# Reading an antibody interface on an MmcQ/YjbR family protein

The target was an MmcQ/YjbR family DNA-binding protein from Tessaracoccus, possibly a single domain of it, and the binder was an antibody Fv.

Target sequence: MPHAFDPHHPTLVRVRQLALALPGAAEKLVVGHPAFYTRKVFAYFGMSYKTGDTWTHNPVSVSVLLPDDERLALLEEARCFVPGYIGPAGFVGVLLDDATDWEEIGELLEESFRLTAGARLVAALDGRHRSS

Starting Fv: VH: DVQLQESGPSLVKPSQTLSLTCSVTGDSDEDGFWSWIRKFPGNRLEYMGYVFRAGHTYYNPSLKSRISITRDTSKNQYYLDLNSVTTEDTATYYCANIDNFYWGQGTLVTVSA VL: DIVLTQSPATLSVTPGNSVSLSCRASQSVGSFLHWYQQKSHESPRLLIKYASTLASGIPSRFSGSGSGTDFTLSINSVETEDFGMYFCQQSFAPQVTFGGGTKLEIK

Here is the predicted structure of the unmutated complex.
Amino acid sequence: MPHAFDPHHPTLVRVRQLALALPGAAEKLVVGHPAFYTRKVFAYFGMSYKTGDTWTHNPVSVSVLLPDDERLALLEEARCFVPGYIGPAGFVGVLLDDATDWEEIGELLEESFRLTAGARLVAALDGRHRSS
Amino acid sequence: DVQLQESGPSLVKPSQTLSLTCSVTGDSDEDGFWSWIRKFPGNRLEYMGYVFRAGHTYYNPSLKSRISITRDTSKNQYYLDLNSVTTEDTATYYCANIDNFYWGQGTLVTVSA
Amino acid sequence: DIVLTQSPATLSVTPGNSVSLSCRASQSVGSFLHWYQQKSHESPRLLIKYASTLASGIPSRFSGSGSGTDFTLSINSVETEDFGMYFCQQSFAPQVTFGGGTKLEIK
């Protein structure tokens, strides 16, 4: 079946591994894009974005929910963007490439998870950190 | 199984506010783009906008000063308010979740004196 | 906004014959193009999602093709229940748009 994105893109596989490692996380499509969720989506892959009048289609990227001050700080960086559909809700997109700091991406995914997953799942994540 | 049902008046006078309710059953999706769409006489469809989660909206620029879409998650309902209507707002109004392809049955709203 | 132009505006066909309906986008929408059927006094019925994926419960005589700017809905061996309006819709941009429609009439 044709896809709107490359389902085997190596960067998507890496984001999926990190996102699905979080307690209770699952994957679905939202407006044709991979999304990682518990009760709510905490990460989207490849969301389109607009710069001026130009749309960028399916960038290699991850979008996460962050507190406004952290989101606004990240939006000062050239690799970050306001994703379509979800940007007004507080998501920020991060372009991914060979220079990507994957520890940072894991931290962003975890922070977004903490904002969305609810106390039970956050407690489960905290238990995993203590037992490691 | 998800079902959407529009409710509200079928007749509204010019300059009034058109207010509609969409009741959603079988779905508590926090991540849906809960939308309003209308079909004019002559079969033209217009996407009006959505509400995402508890208050994040997108509105069609042609409507942006007149439209409000809101959601009450405790009732699993979302709402359309369209201010200052004219006869050009006569249409069949649909609630929809177009990322999952759910549509209500539609409700005809006539704007006339 | 992304404009979707559908052609022809009206298509008359004898049941049993095959037809193709066109949707052209003013800029590329990738595969984010969907097709609906709408009969009088009914809500739109999804036929094809993401350019070519047949929706659940839709007869296999319906098919979709294309990507980018040019898309086709095909109906093989039209049946009398197929008459009505056909719309394309793009979801590439949050500014969702619909085509103007093609009316399929039974000759």
């Amino acid at each position: 079946m044709p896809h709107a994105f490359d389902p085997h893109h190596p960067t998507l596989v890496r984001v999926r591994q990190l996102a699905l490692a979080l307690p209770g996380a699952a994957e679905k499509l939202v407006v044709g894009h991979p999304a990682f969720y518990t009760r709510k989506v905490f990460a989207y892959f490849g969301m389109s974005y607009k710069t001026g009048d130009t749309w960028t289609h399916n960038p290699v990227s991850v979008s996460v929910l962050l507190p406004d001050d952290e989101r606004l700080a990240l939006l000062e960086e050239a690799r970050c963007f306001v994703p379509g559909y979800i940007g007004p809700a507080g998501f920020v997109g991060v372009l991914l490439d060979d220079a990507t700091d994957w520890e940072e991406i894991g931290e962003l995914l975890e922070e977004s998870f903490r904002l969305t997953a609810g106390a039970r799942l956050v407690a489960a994540l905290d238990g995993r950190h203590r037992s490691s | 199984d998800v079902q959407l049902q529009e409710s509200g008046p079928s007749l509204v006078k010019p300059s009034q506010t058109l207010s509609l309710t969409c009741s959603v059953t079988g779905d508590s999706d926090e991540d849906g783009f809960w939308s309003w769409i209308r079909k004019f006489p002559g079969n033209r469809l217009e996407y009006m906008g959505y509400v995402f989660r508890a208050g994040h909206t997108y509105y069609n620029p042609s409507l942006k000063s007149r439209i409000s879409i809101t959601r009450d998650t405790s009732k699993n309902q979302y709402y359309l308010d369209l201010n200052s209507v004219t006869t050009e707002d006569t249409a069949t109004y649909y609630c929809a979740n177009i990322d999952n392809f759910y549509w209500g049955q539609g409700t005809l709203v006539t704007v006339s004196a | 906004d992304i404009v979707l132009t559908q052609s022809p505006a009206t298509l008359s066909v004898t049941p049993g014959n095959s037809v193709s309906l066109s949707c052209r986008a003013s800029q590329s929408v990738g595969s984010f193009l969907h097709w609906y059927q709408q009969k009088s006094h009914e809500s739109p019925r999804l036929l094809i999602k993401y350019a070519s994926t047949l929706a659940s419960g839709i007869p296999s005589r319906f098919s979709g093709s294309g990507s980018g700017t040019d898309f086709t809905l095909s109906i093989n061996s039209v049946e009398t229940e197929d008459f009505g309006m056909y719309f394309c819709q793009q979801s590439f941009a949050p500014q969702v748009t619909f085509g103007g429609g093609t009316k399929l009439e039974i000759k």

The site on the target included the lysines K28 and K40, a hydrophobic patch around V31, Y85, I86, P88 and A89, and a region around W55 and H57. Binding was never measured, and every structure and outcome here is a computer prediction.

Each design was made from the best one so far, called the parent, and compared with it. Binder residues are marked VH or VL and numbered sequentially along each chain, without a standard antibody scheme.

## Design 1

VH was changed from D to S at position 99, and VL from F to R at position 32. VH D99, in CDR-H3, had rested against target V31, while VL F32, in CDR-L1, had packed against target A4, G32, H33 and H57.

The design ranked worse than the parent and was dropped. VH S99 only grazed target V30 and V31. VL R32 hydrogen-bonded to target H33, N58 and the backbone of V31 and G32, but lost A4. Those bonds may have been a poor trade for aromatic packing, although either change could have been responsible.

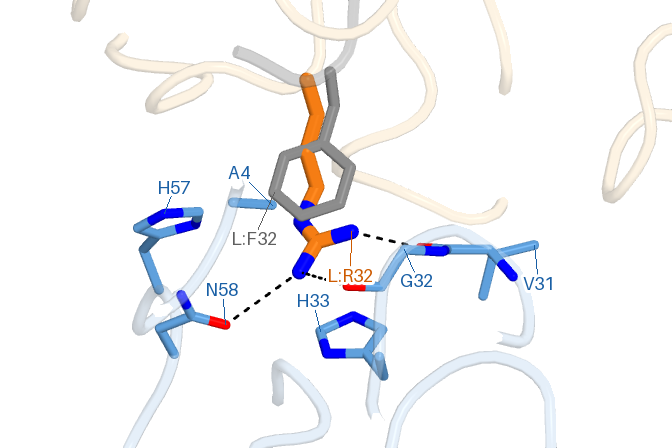
VL F to R at position 32 near target A4, G32, H33 and H57, with the old side chain gray, the new one orange and target residues blue. The close-ups each come from a single predicted structure, whose polar contacts are dashed; the discussion ignores those that don't recur across predictions.

## Design 2

In CDR-L2, VL went from S to L at position 52. The serine had just brushed target P2.

This design scored level with the parent, which was retained. Leucine came no closer to making a firm contact, suggesting that the position was too peripheral for extra hydrophobic surface to matter.

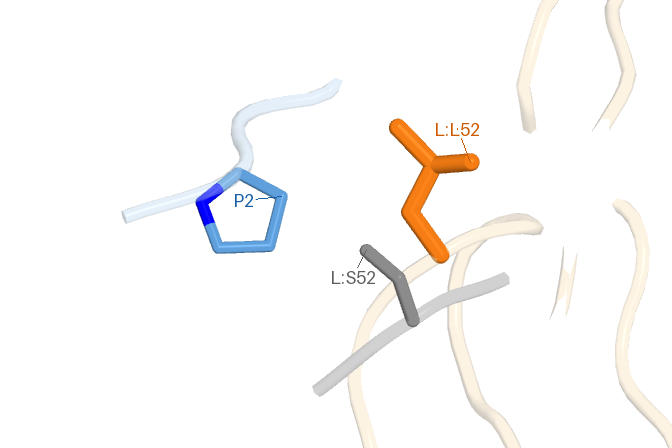
VL S to L at position 52, beside target P2.

## Design 3

The change was Y to T at position 50 of VH, in CDR-H2. The tyrosine had packed against target Y85 and hydrogen-bonded to its backbone.

Binding was predicted to diminish sharply, so the parent stayed. No reliable pose emerged for the complex. Threonine has a hydroxyl, but probably lacked the reach to make the bond or replace the ring.

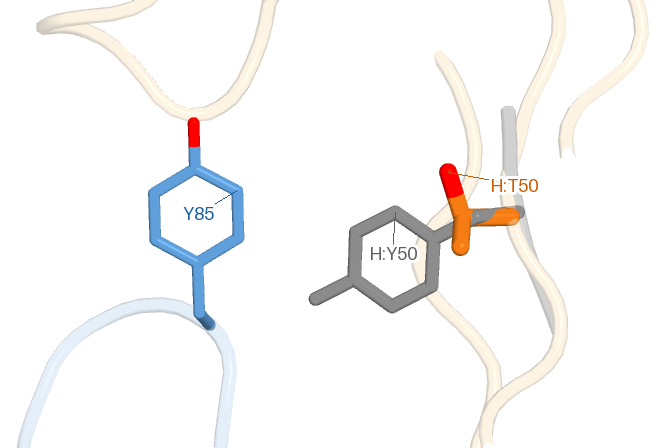
VH Y to T at position 50, overlaid on the parent's pose with target Y85.

## Design 4

This design combined D to V at position 31 of VH with F to Q at position 32 of VL. VH D31, in CDR-H1, had formed a salt bridge with target K28, packed against K40 and V41, and hydrogen-bonded to the V41 backbone. VL F32 had lain against target A4, G32, H33 and H57.

The pair scored far below the parent and was discarded. The Fv could not be placed with confidence. Valine cannot form a salt bridge and glutamine has no aromatic face, so either loss may have mattered.

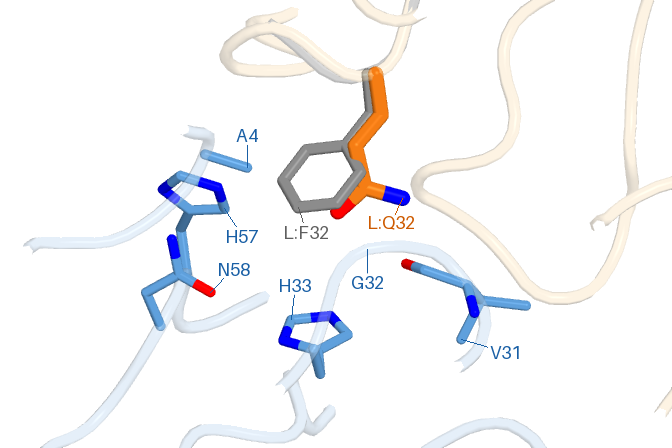
VL F to Q at position 32, superimposed on the parent's pose near target A4, G32, H33 and H57.

## Design 5

VH was changed from H to A at position 56, in CDR-H2. The histidine had contacted target P88 and A89 and hydrogen-bonded to the P88 backbone.

The change was expected to enhance affinity, and this design became the parent. Alanine gave up the bond but still packed against both residues. A methyl group may have suited this nonpolar helical surface better than a polar ring, which must shed water to bind.

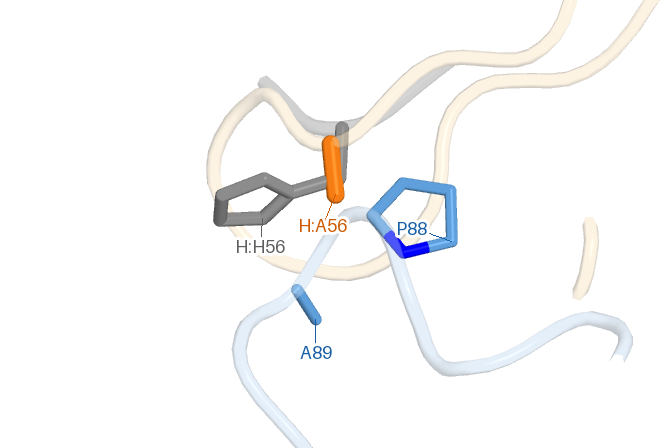
VH H to A at position 56, with target P88 and A89.

## Design 6

Next came Y to V at position 50 of VH, replacing the ring that packed on target Y85 and bonded to its backbone.

It ranked far worse than the parent and was rejected. Again the pose was uncertain. Neither polar threonine nor nonpolar valine had substituted for tyrosine, which pointed to a need for its length, ring or distal hydroxyl.

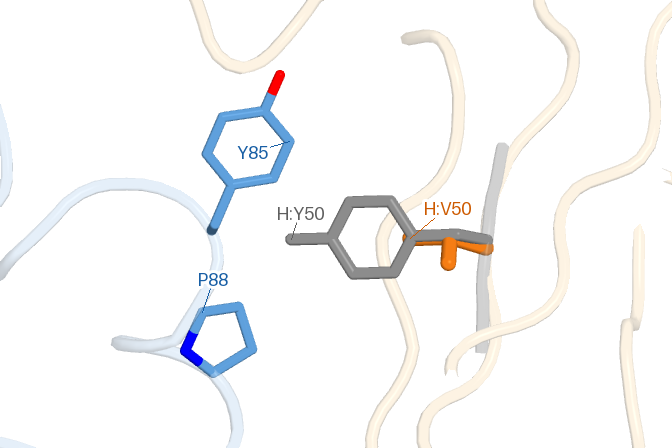
VH Y to V at position 50, laid onto the parent's pose near target Y85 and P88.

## Design 7

VL alone was changed, from F to G at position 32. The phenylalanine had covered target A4, G32, H33 and H57.

This was expected to hurt binding badly, and the parent was kept. No dependable pose was found. Made singly, the change showed that this position mattered, presumably because glycine removed the packing surface and perhaps loosened the loop.

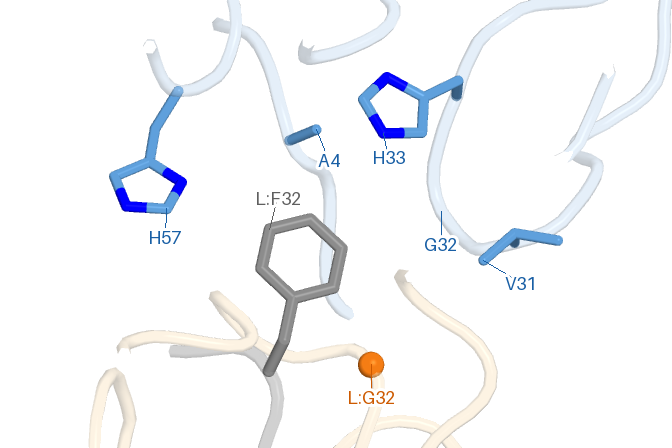
VL F to G at position 32, with target A4, V31, G32, H33 and H57.

## Design 8

In CDR-H1, VH went from F to Y at position 33. The phenylalanine had sat against target V31, Y85 and I86.

The design scored far below the parent and went no further. Its binding pose could not be established. Tyrosine adds only a hydroxyl, but in these hydrophobic surroundings that group may have lacked room or a hydrogen-bonding partner.

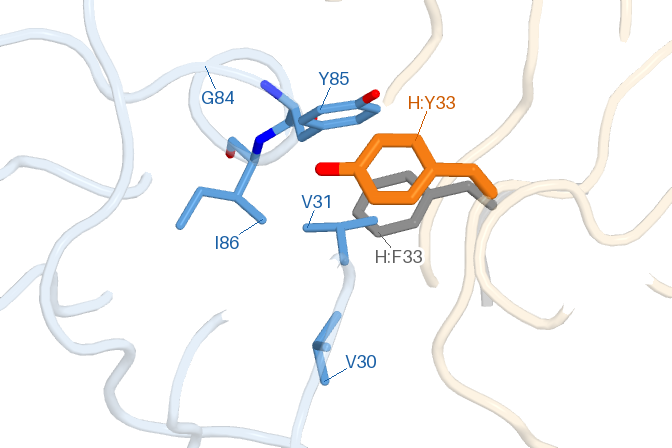
VH F to Y at position 33, overlaid on the parent's pose among target V31, Y85 and I86.

## Design 9

VH received two changes, G to A at position 32 and D to N at position 99. VH G32 had made no lasting contact with the target. In this parent, VH D99 had packed against target V30 and V31 and hydrogen-bonded to the V31 backbone.

Together they were predicted to boost binding, and both were carried forward. VH A32 still had no stable contact, and VH N99 only skimmed the valines, so the contacts did not explain the gain. Alanine might have steadied CDR-H1, or asparagine might have removed a poorly placed charge, but neither was tested alone.

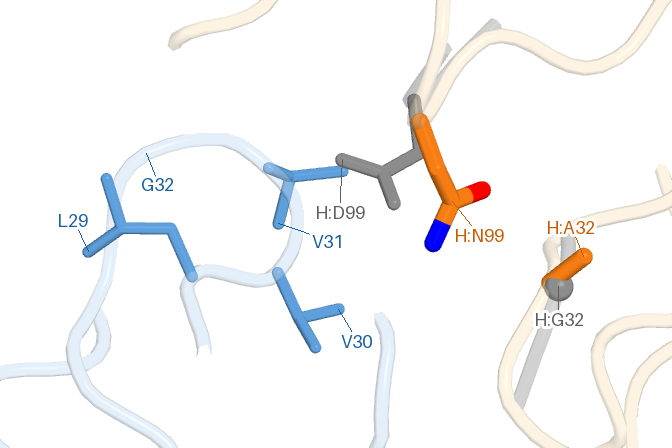
VH G to A at position 32 and D to N at position 99, near target V30 and V31.

## Design 10

The change was R to Y at position 53 of VH, in CDR-H2. The arginine had packed against target K40 and F91 and hydrogen-bonded to the V41 backbone.

Affinity was expected to fall, so the parent remained. Tyrosine kept only the packing on K40. It apparently gave up the other interactions without supplying anything in return.

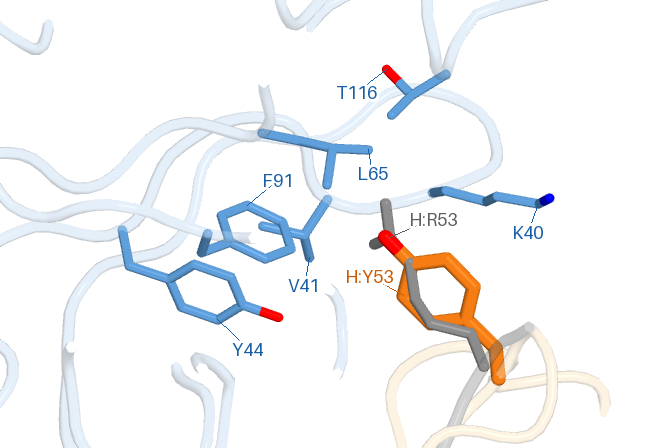
VH R to Y at position 53, near target K40, V41 and F91.

## Design 11

In CDR-L3, VL was changed from F to L at position 92. The ring had leaned on target W55 and H57.

This design ranked better and replaced the parent. Leucine kept both contacts, added packing on target S48, and hydrogen-bonded to S48 through its own backbone. Nearby, VL I2 now packed on target W55, and VL Q27 bonded to the backbone of target D53 and W55. The smaller side chain probably let VL settle closer.

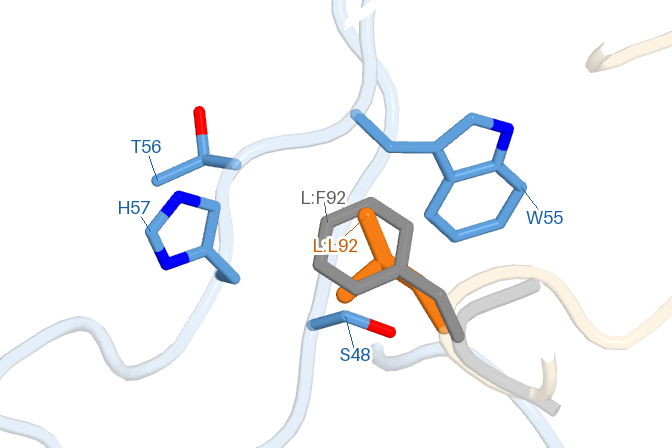
VL F to L at position 92, with target S48, W55 and H57.

## Design 12

VH went from R to D at position 53, replacing the side chain that touched target K40 and F91 and bonded to the V41 backbone.

The ranking was essentially unchanged, and the parent was retained. Aspartate lost F91 and V41 but formed a salt bridge with K40, while VL F32 lost contact with target G32. The salt bridge may have provided the compensation that tyrosine lacked.

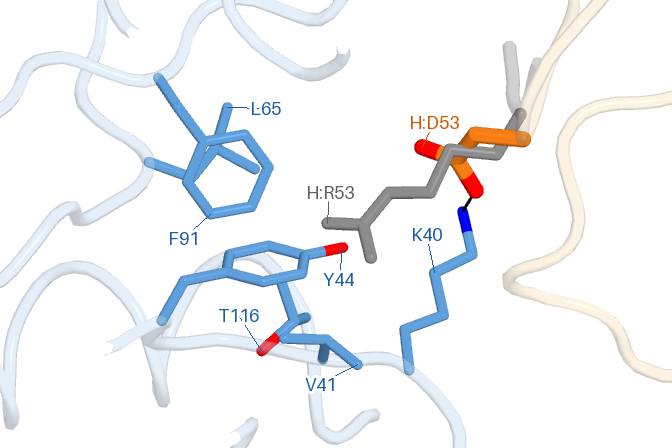
VH R to D at position 53, near target K40, V41 and F91.

## Design 13

This design paired D to E at position 31 of VH with F to G at position 32 of VL. VH D31 had engaged target K28, K40 and V41, including the K28 salt bridge. VL F32 had packed against target A4, G32, H33, H57 and N58.

The combination was predicted to diminish binding and was set aside. VH E31 kept the V41 backbone bond and reached target V30 and Y44, but lost K28 and K40. VL G32 held no steady contact. Packing also disappeared between VH F33 and target I86, VH I98 and target Y85, and VL S31 and target A4. Since the glycine had scored poorly alone in an earlier parent, it may account for the decline, leaving the effect of glutamate uncertain.

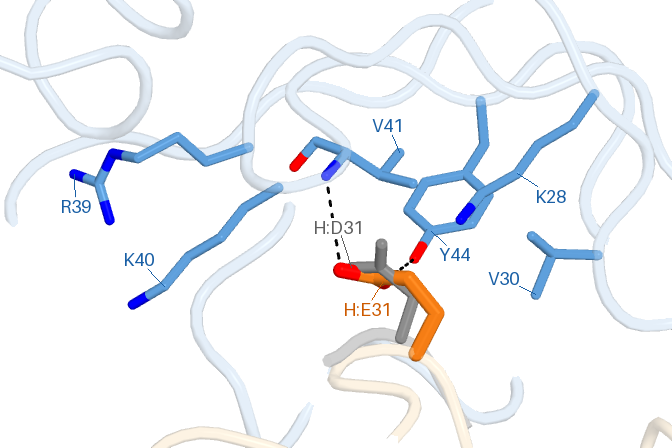
VH D to E at position 31, among target K28, V30, K40, V41 and Y44.

## Design 14

The changes were T to M at position 57 of VH and T to M at position 53 of VL. VH T57 had scarcely reached target P88, and VL T53 had hydrogen-bonded to the backbone of target P2.

The pair was expected neither to help nor to hurt, and was not adopted. VH M57 remained marginal, while VL M53 exchanged the bond for packing on P2. Both positions seemed tolerant, although opposing effects could have cancelled.

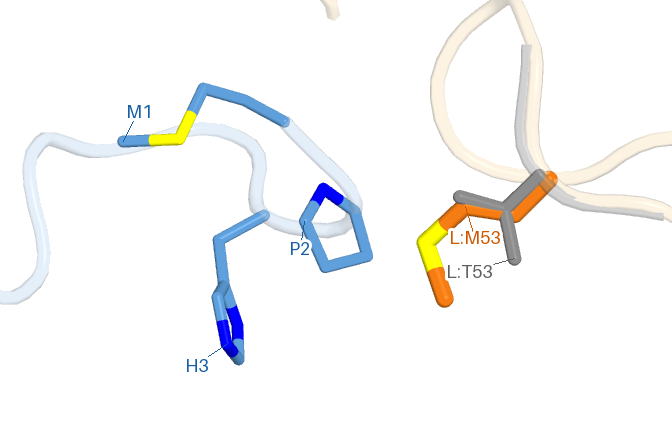
VL T to M at position 53, beside target M1, P2 and H3.

## Design 15

In CDR-L1, VL was changed from G to S at position 30. The glycine had lightly touched target H57.

It scored about the same as the parent, which stayed. Serine packed on H57 and hydrogen-bonded to target N58, but VL F32 lost its own contact with H57. The gain and loss may have balanced.

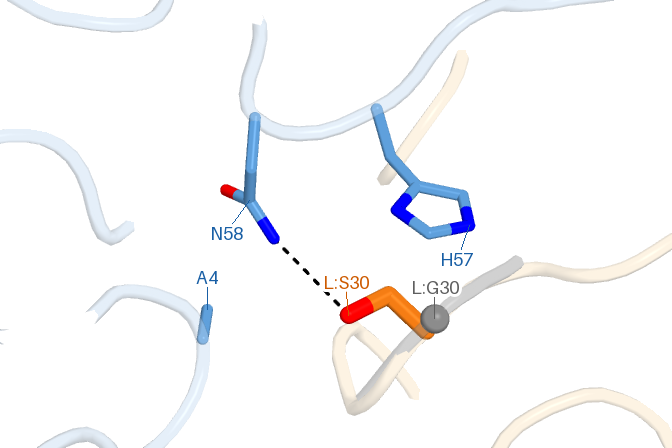
VL G to S at position 30, with target A4, H57 and N58.

## The final design

Design 11 was the best overall. It carried G to A at position 32, H to A at position 56 and D to N at position 99 in VH, plus F to L at position 92 in VL. It ranked far better than the starting Fv, with a confidently predicted interface.

Final Fv: VH: DVQLQESGPSLVKPSQTLSLTCSVTGDSDEDAFWSWIRKFPGNRLEYMGYVFRAGATYYNPSLKSRISITRDTSKNQYYLDLNSVTTEDTATYYCANINNFYWGQGTLVTVSA VL: DIVLTQSPATLSVTPGNSVSLSCRASQSVGSFLHWYQQKSHESPRLLIKYASTLASGIPSRFSGSGSGTDFTLSINSVETEDFGMYFCQQSLAPQVTFGGGTKLEIK

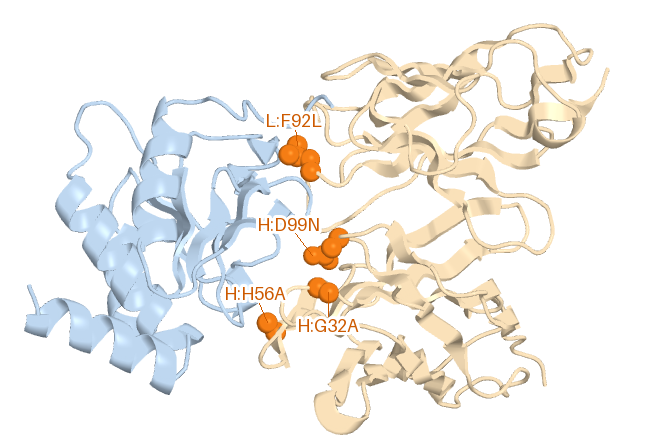
The final complex, with the target pale blue, the binder pale orange and side chains that differ from the start as orange spheres.

## What the predictions favored

Aromatic side chains appeared to carry the interface: phenylalanine at VH 33 against target V31, Y85 and I86, tyrosine at VH 50 against target Y85, and phenylalanine at VL 32 against target G32, H33 and H57. Aspartate at VH 31 paired with target K28, although its contribution was never isolated. Near target K40, VH 53 accepted arginine or aspartate.

Smaller nonpolar side chains were favored at two positions, alanine at VH 56 against target P88 and A89 and leucine at VL 92 against target W55. Alanine at VH 32 and asparagine at VH 99 were supported only as a pair.

The predictions argued against shortening VH Y50, removing the VL F32 ring, or placing tyrosine at VH 33 or VH 53. Larger side chains at the rim, near target P2, brought no predicted benefit.